The starting design was an 80-residue minibinder that laid two helices against its target, a BrnT family toxin from Betaproteobacteria. All structures and effects on binding described here came from computation, with nothing measured at the bench.

Target sequence: MSNLAKHGVDFVEVDDTFWSDPMALTVEDPDHYEQRFVSIAANGLGAILVVVYSYPDEETIRVISARRAGPLERRQYEAGR

Starting design: SLEEELARGLEKIFRVFRKLARFIYRVFRRQVKKAYREAGIEISEEELERIILEKMIEYAEIQIEFFLIYLEVREFHSRV

Predicted structure:
């Protein structure tokens, strides 16, 4: 099942505005064999997304899942503003 | 203690940023080049790199500021 089918978010929505958002909340997730990161940030359309991704080498970001932030996550992001 | 939380939180911020710095650099590079191209303004490689570094510094400063504000707010609530 694609990310769009599961979460209603196409990976293209994870754009350069998302990746460059200085207000992003990013944590490392050490529970996986491959190191993962979780970032909460706003994209170019103003949507607050929660994106799980890995960075296996300096050339590649691999997006694993992307979803819209829920109320708690939205409040966490907005509290930093 | 606040001292320990400060040290660990800042270390975490720097560790994450260090691991993602090359990716973030490339994102900023794309954004700045796109902006100049759309404006029809030519930019030298030297000026491009200066602008990218300024954006990366600003990115890091905001990350640290956000963390420090979070600690301040939490400490206030814990004392009330």
């Amino acid at each position: 099942m694609s990310n769009l089918a599961k979460h209603g978010v196409d990976f293209v929505e994870v754009d350069d505005t998302f990746w460059s958002d200085p207000m992003a909340l990013t944590v490392e997730d050490p529970d996986h064999y491959e190191q993962r990161f979780v970032s909460i940030a706003a994209n170019g359309l103003g949507a607050i997304l929660v994106v799980v991704y890995s960075y296996p080498d300096e050339e590649t970001i691999r997006v694993i899942s992307a979803r819209r932030a829920g109320p708690l996550e939205r409040r966490q992001y907005e509290a930093g503003r | 203690s606040l001292e320990e939380e400060l040290a660990r939180g800042l270390e975490k911020i720097f560790r994450v940023f260090r691991k993602l710095a090359r990716f973030i650099y490339r994102v900023f590079r794309r954004q700045v080049k796109k902006a100049y191209r759309e404006a029809g303004i030519e930019i030298s490689e030297e000026e491009l790199e200066r602008i990218i570094l300024e954006k990366m510094i600003e990115y890091a400063e905001i990350q640290i500021e956000f963390f420090l504000i979070y600690l301040e707010v939490r400490e206030f609530h814990s004392r009330v």

The binder's first helix crossed the target's strands, setting Leu20 and Phe23 against an aromatic patch formed by target Trp19, Phe37, Tyr53 and Tyr55. Around them, binder Arg15, Lys19, Arg22 and Arg30 paired with the target's acidic Glu28, Glu58 and Asp16. The second helix lay along the target loop from Asp21 to Ala24. Each candidate was made by replacing binder residues in the running best, initially the starting design.

The first candidate, with glutamine in place of Phe67, was less likely to bind, by the model. The phenylalanine, on the second helix, had no steady contact with the target, and the candidate could not be placed with confidence, so the contacts offered no explanation. The starting design stayed.

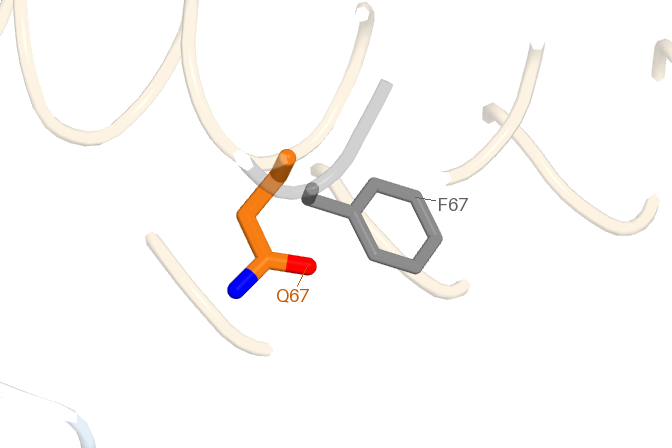
Glutamine in place of Phe67, with the old side chain gray and the new one orange; target residues, blue in close-ups, are too distant to appear here. Throughout, dashed lines are the polar contacts of just the one model drawn; some don't hold up in repeat predictions, and the text doesn't count them.

Isoleucine in place of Phe28, glutamine in place of Tyr59 and valine in place of Ile62 were together predicted to be harmful, and were dropped. The original residues had covered the target from Ser20 to Met23, and no reliable pose emerged without them. Smaller side chains may have covered that stretch poorly, though no single replacement could be blamed.

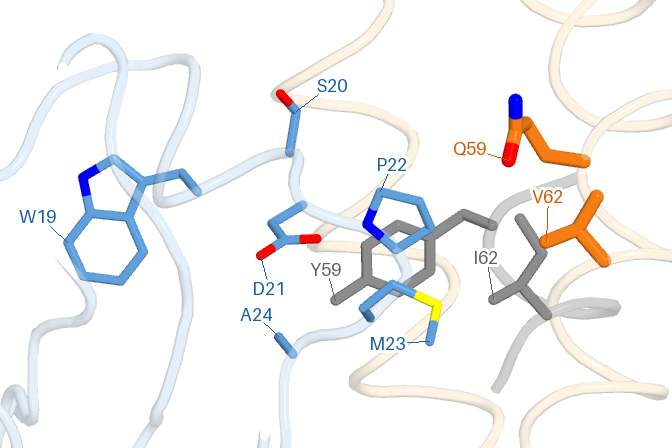
Glutamine in place of Tyr59 and valine in place of Ile62, overlaid on the earlier pose beside target Ser20 to Met23.

With isoleucine in place of Phe23 and glutamine in place of Arg26, the model judged binding less likely. Phe23 had rested against target Trp19, Tyr55 and Ile61, while Arg26 had hydrogen-bonded to the backbone of target Glu58. The candidate's position was uncertain, perhaps for want of the broad ring, the long charged arm or both. Neither replacement was kept.

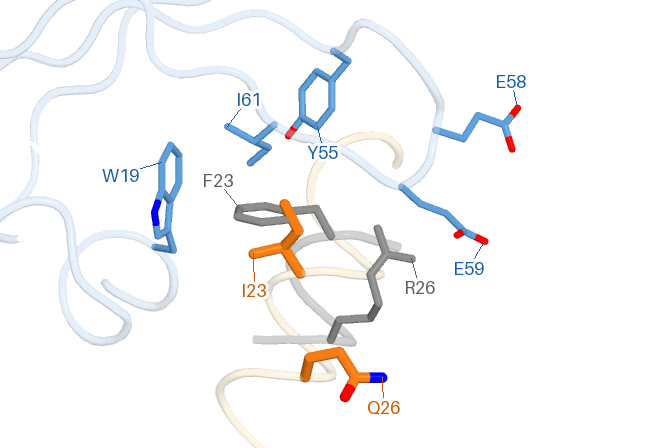
Isoleucine in place of Phe23 and glutamine in place of Arg26, near target Trp19, Tyr55, Glu58 and Ile61.

Aspartate in place of Arg26, combined with valine in place of Ile62, was predicted to be harmful. The pair gave no trustworthy pose and was discarded. Aspartate would bring a negative charge toward target Glu58, making repulsion plausible, but valine would also offer less surface to target Pro22 and Met23.

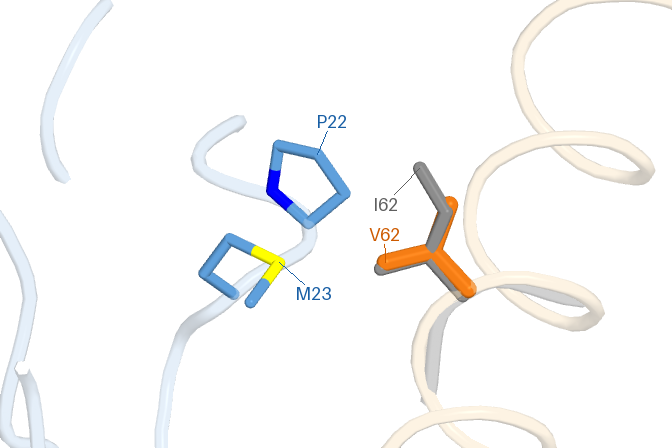
Valine in place of Ile62, overlaid on the earlier pose beside target Pro22 and Met23.

Arginine in place of Leu20 made binding less likely, by the model, and was rejected. The leucine had nestled among target Phe37, Tyr53 and Tyr55. With arginine the model settled on no clear arrangement, possibly because a long, charged side chain was costly to bury among those rings.

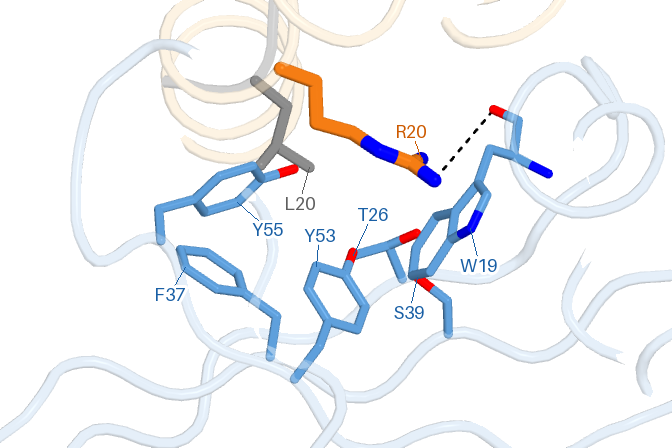
Arginine in place of Leu20, near target Phe37, Tyr53 and Tyr55.

Arginine in place of Phe28 was predicted to be harmful, leaving the starting design as the running best. The ring had leaned on target Ser20 from the first helix. No dependable pose showed what arginine did there, but the result suggested that this position preferred a nonpolar side chain.

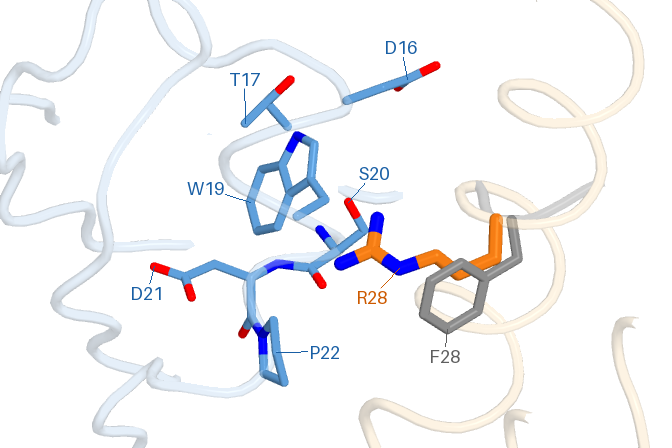
Arginine in place of Phe28, overlaid on the earlier pose near target Trp19, Ser20 and Asp21.

The next candidate had glutamine in place of Leu20, arginine in place of Phe66 and serine in place of Tyr70. It was more likely to bind, by the model, and became the running best. Gln20 hydrogen-bonded to target Tyr53 and Tyr55, where leucine had only packed; tyrosine offers a polar hydroxyl as well as a ring. Arg66 kept the old packing against target Leu25 and Gly80, added Met23, and bonded to the backbone of target Gln76 and Tyr77. Binder position 70 had no steady contact before or after. The new bonds may have outweighed the loss of the links from binder Lys19 and Arg26 to target Glu28 and Glu58, but the credit could not be divided.

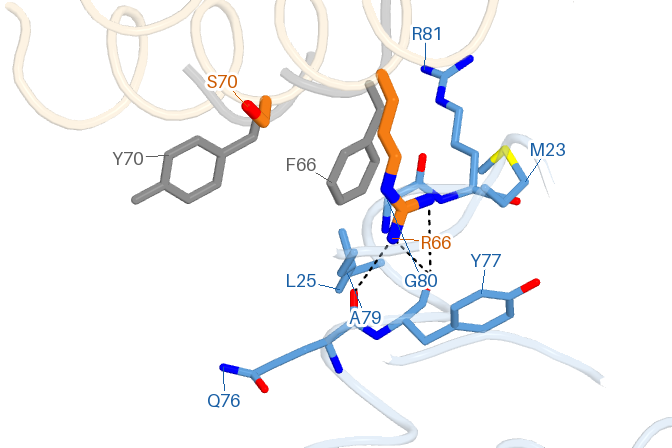
Arginine in place of Phe66 and serine in place of Tyr70, near target Met23, Leu25, Gln76, Tyr77 and Gly80.

Glutamine in place of Phe67 was then tried on this design and predicted to be helpful, so it was carried forward. Where phenylalanine had made no lasting contact, glutamine grazed target Ala24, Leu25 and Thr26. Nearby, binder Gln63 gained packing against target Pro22, and binder Arg66 against target Tyr77. The same replacement had hurt the starting design, so its value apparently depended on the surrounding residues.

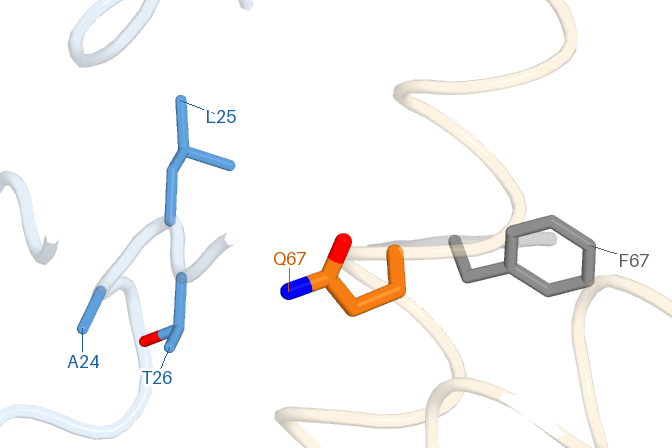
Glutamine in place of Phe67, beside target Ala24, Leu25 and Thr26.

Asparagine in place of Gln63 raised the modelled likelihood of binding and joined the running best. Both amides hydrogen-bonded to the backbone of target Pro22 and Ala24 and lay against the proline, so the contacts did not explain the gain. The shorter side chain may have given up less freedom to make the same bonds.

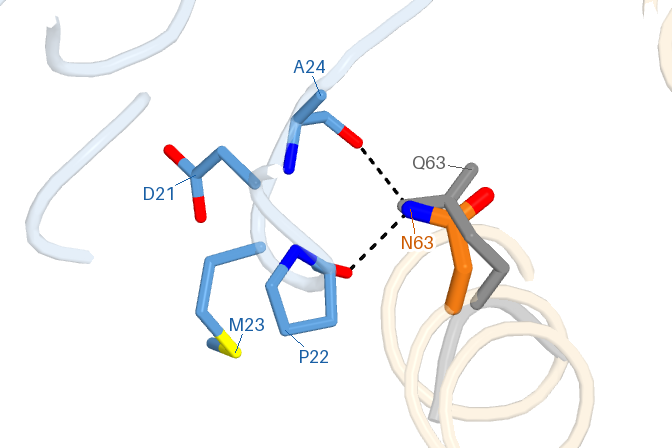
Asparagine in place of Gln63, beside the target loop from Asp21 to Ala24.

Isoleucine in place of Val16 and methionine in place of Phe28 were predicted to be helpful as a pair, and both were kept. Valine had by then been touching target Thr26 and Phe37, whereas isoleucine held only Thr26, and methionine merely brushed target Ser20. The visible gain lay elsewhere: Phe76, in the binder's tail, came to rest on target Leu25, Val27 and Ile40, perhaps through a shift in how the binder sat.

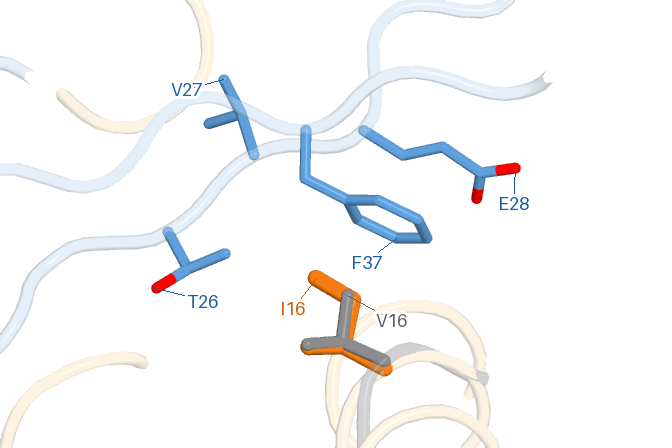
Isoleucine in place of Val16, near target Thr26, Val27, Glu28 and Phe37.

A candidate with isoleucine in place of Arg30 was far less likely to bind, by the model, and was set aside. The arginine had formed a salt bridge with target Asp16, which isoleucine cannot do. This replacement alone left the binder without a convincing pose, suggesting that the charge pair anchored that part of the first helix.

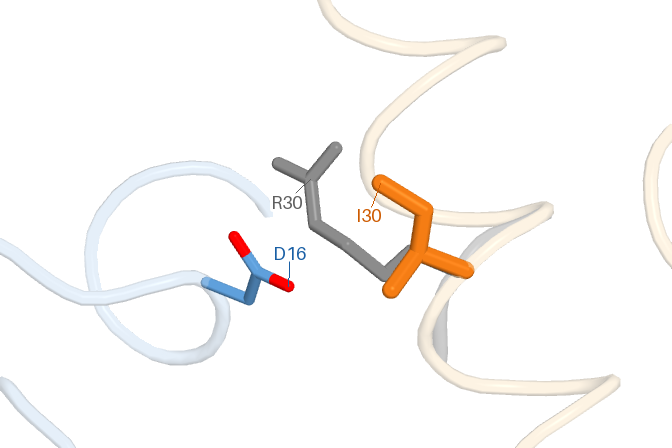
Isoleucine in place of Arg30, overlaid on the earlier pose beside target Asp16.

Phenylalanine in place of Met28, a return to the original residue, was predicted to be harmless but no improvement, so methionine stayed. Fuller packing against target Ser20 returned, while binder His77 lost touch with target Val27. Since the two residues served about equally, the earlier paired gain probably came from Ile16.

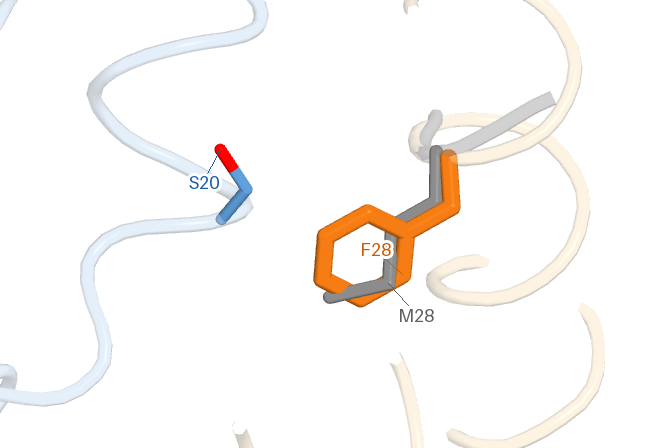
Phenylalanine in place of Met28, beside target Ser20.

Arginine in place of Val27 with alanine in place of Gln67 was predicted to be very harmful, and neither was retained. Val27 had sat against target Asp16 and Trp19, and Gln67 had by now formed a hydrogen bond to the backbone of target Thr26. The candidate could not be reliably positioned; crowding at the tryptophan, loss of the backbone bond or both could have been responsible.

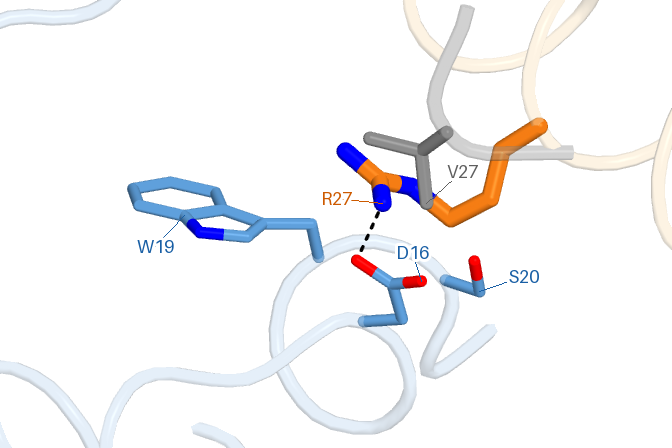
Arginine in place of Val27, near target Asp16, Trp19 and Ser20.

Aspartate in place of Tyr59, glutamine in place of Arg66 and aspartate in place of His77 made binding much less likely, by the model, and the running best stood. Tyr59 had covered target Ser20 to Pro22, Arg66 had bonded to the target backbone at Met23, Tyr77 and Ala79, and His77 had touched target Val27. No clear pose remained. Added negative charge, particularly near target Asp21, was one possible cause.

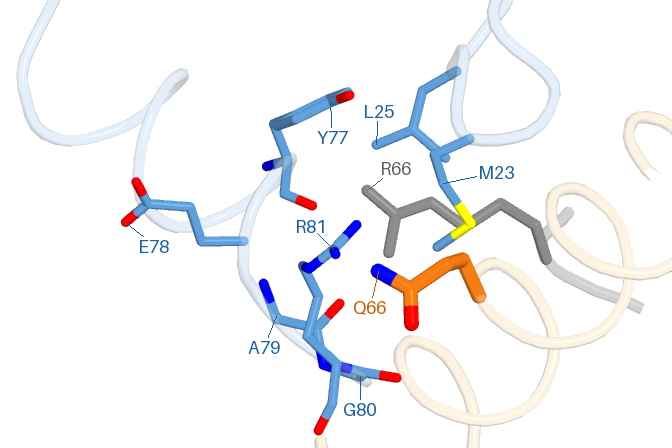
Glutamine in place of Arg66, overlaid on the earlier pose near target Met23, Leu25, Tyr77 and Ala79.

Leucine in place of Phe17 and asparagine in place of Arg66 were predicted to be helpful, giving a new running best. Neither residue at binder position 17 steadily touched the target. Asn66 kept the backbone bond and packing at target Met23 and met Gly80, but gave up arginine's reach to target Leu25, Tyr77 and Ala79. Binder Gln20, Asn63 and His77 also lost some packing. The contacts therefore did not account for the improvement, which could have come from either replacement.

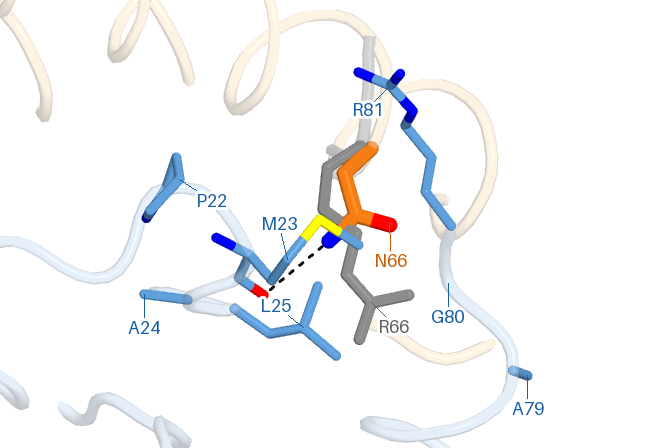
Asparagine in place of Arg66, near target Met23, Leu25, Ala79 and Gly80.

With phenylalanine in place of both Arg22 and Ile62, and methionine in place of Arg79, the model found binding far less likely, and the set was dropped. Arg22 had formed a salt bridge with target Glu58, Ile62 had rested on target Pro22, and Arg79 had no steady partner. The candidate's placement was unresolved, plausibly because a charge pair was gone or a bulky ring crowded the target loop.

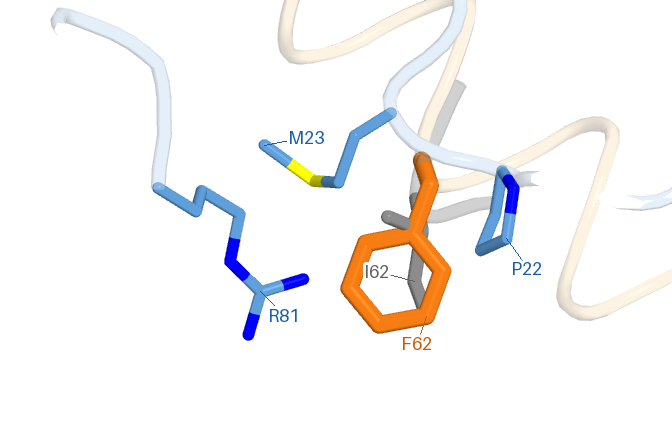
Phenylalanine in place of Ile62, overlaid on the earlier pose near target Pro22, Met23 and Arg81.

Threonine in place of Gln20, alanine in place of Ser70 and leucine in place of Phe76 were predicted to be harmful and were not kept. Thr20 lay against target Tyr55 but lacked glutamine's hydrogen bond to Tyr53, and Leu76 lost the ring's contact with target Ile40. Ala70, like the serine, only skimmed target Leu25. Shorter reach at binder position 20 or 76 seemed the likelier explanation.

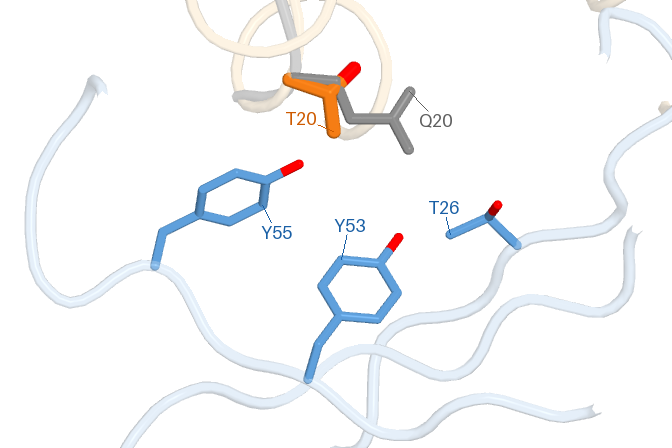
Threonine in place of Gln20, near target Thr26, Tyr53 and Tyr55.

Alanine in place of Asn63 and tyrosine in place of Phe76 left the design far less likely to bind, by the model, and were rejected. Lacking an amide, Ala63 lost the hydrogen bonds to the backbone of target Pro22 and Ala24 and hardly reached the proline. Binder Tyr76 did not hold target Ile40, and binder Gln67 lost its packing against target Leu25. The missing backbone bonds were a reasonable suspect, though alanine was never tested alone.

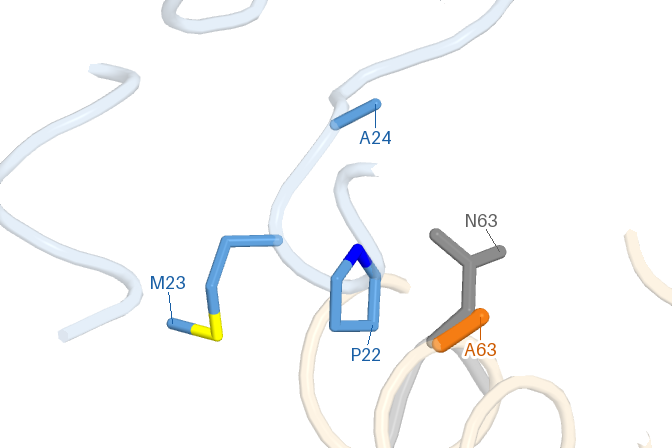
Alanine in place of Asn63, beside target Pro22, Met23 and Ala24.

Tyrosine in place of Gln67 and threonine in place of Val73 were predicted to be harmless, with no gain to displace the running best. Tyr67 only grazed target Thr26, whereas glutamine had bonded to its backbone and packed against target Leu25. Binder position 73 had no steady contact either way. The contacts did not show why those losses cost so little.

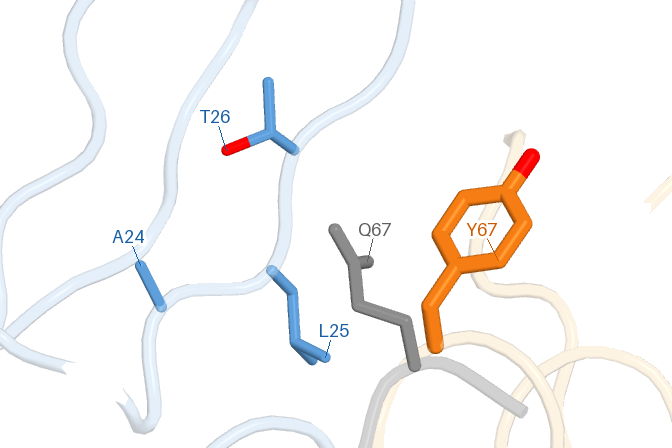
Tyrosine in place of Gln67, beside target Ala24, Leu25 and Thr26.

The best design overall was thus the candidate that introduced Leu17 and Asn66, which also carried Ile16, Gln20, Met28, Asn63, Gln67 and Ser70. By the model, it was far more likely to bind than the starting design, and its interface was predicted with confidence.

Final design: SLEEELARGLEKIFRILRKQARFIYRVMRRQVKKAYREAGIEISEEELERIILEKMIEYAEINIENQLISLEVREFHSRV

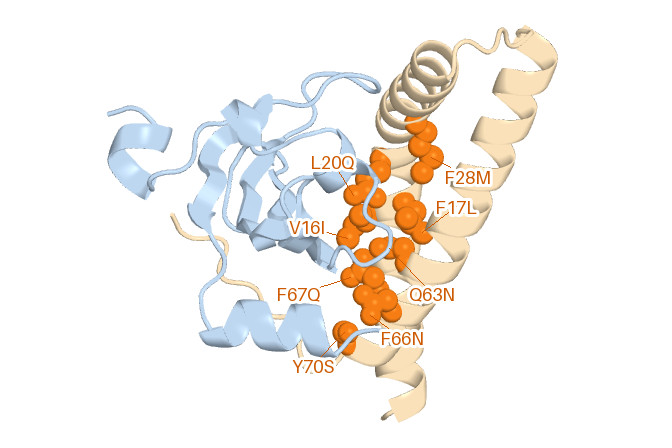
The whole final complex, with the target pale blue, the binder pale orange and the side chains that differ from the start as orange spheres.

On the first helix, the predictions favored positive charges facing the target's acidic residues. Arg30 opposite target Asp16 had the clearest support, while Arg15, Arg22 and Arg26 paired with target Glu28, Glu58 and Glu59. Between them, nonpolar Ile16, Phe23 and Val27 covered the target surface around Thr26, Phe37, Tyr55 and Trp19, and the neutral amide of binder Gln20 reached target Tyr53. Binder position 28 accepted methionine or phenylalanine.

On the second helix, they favored short amides at positions 63 and 66 bonding to the target backbone from Pro22 to Ala24, with binder Tyr59 and Ile62 resting on the proline. Position 67 accepted glutamine or tyrosine in the later designs, and in the tail Phe76 supplied a ring against target Ile40. The predictions argued directly against arginine at binder positions 20 and 28 and against isoleucine at 30. Less certainly, since these replacements came in groups, they disfavored aspartate at 26 or 59, arginine at 27, a smaller or bulkier residue at 62, and giving up the ring at 23 or the amide at 63.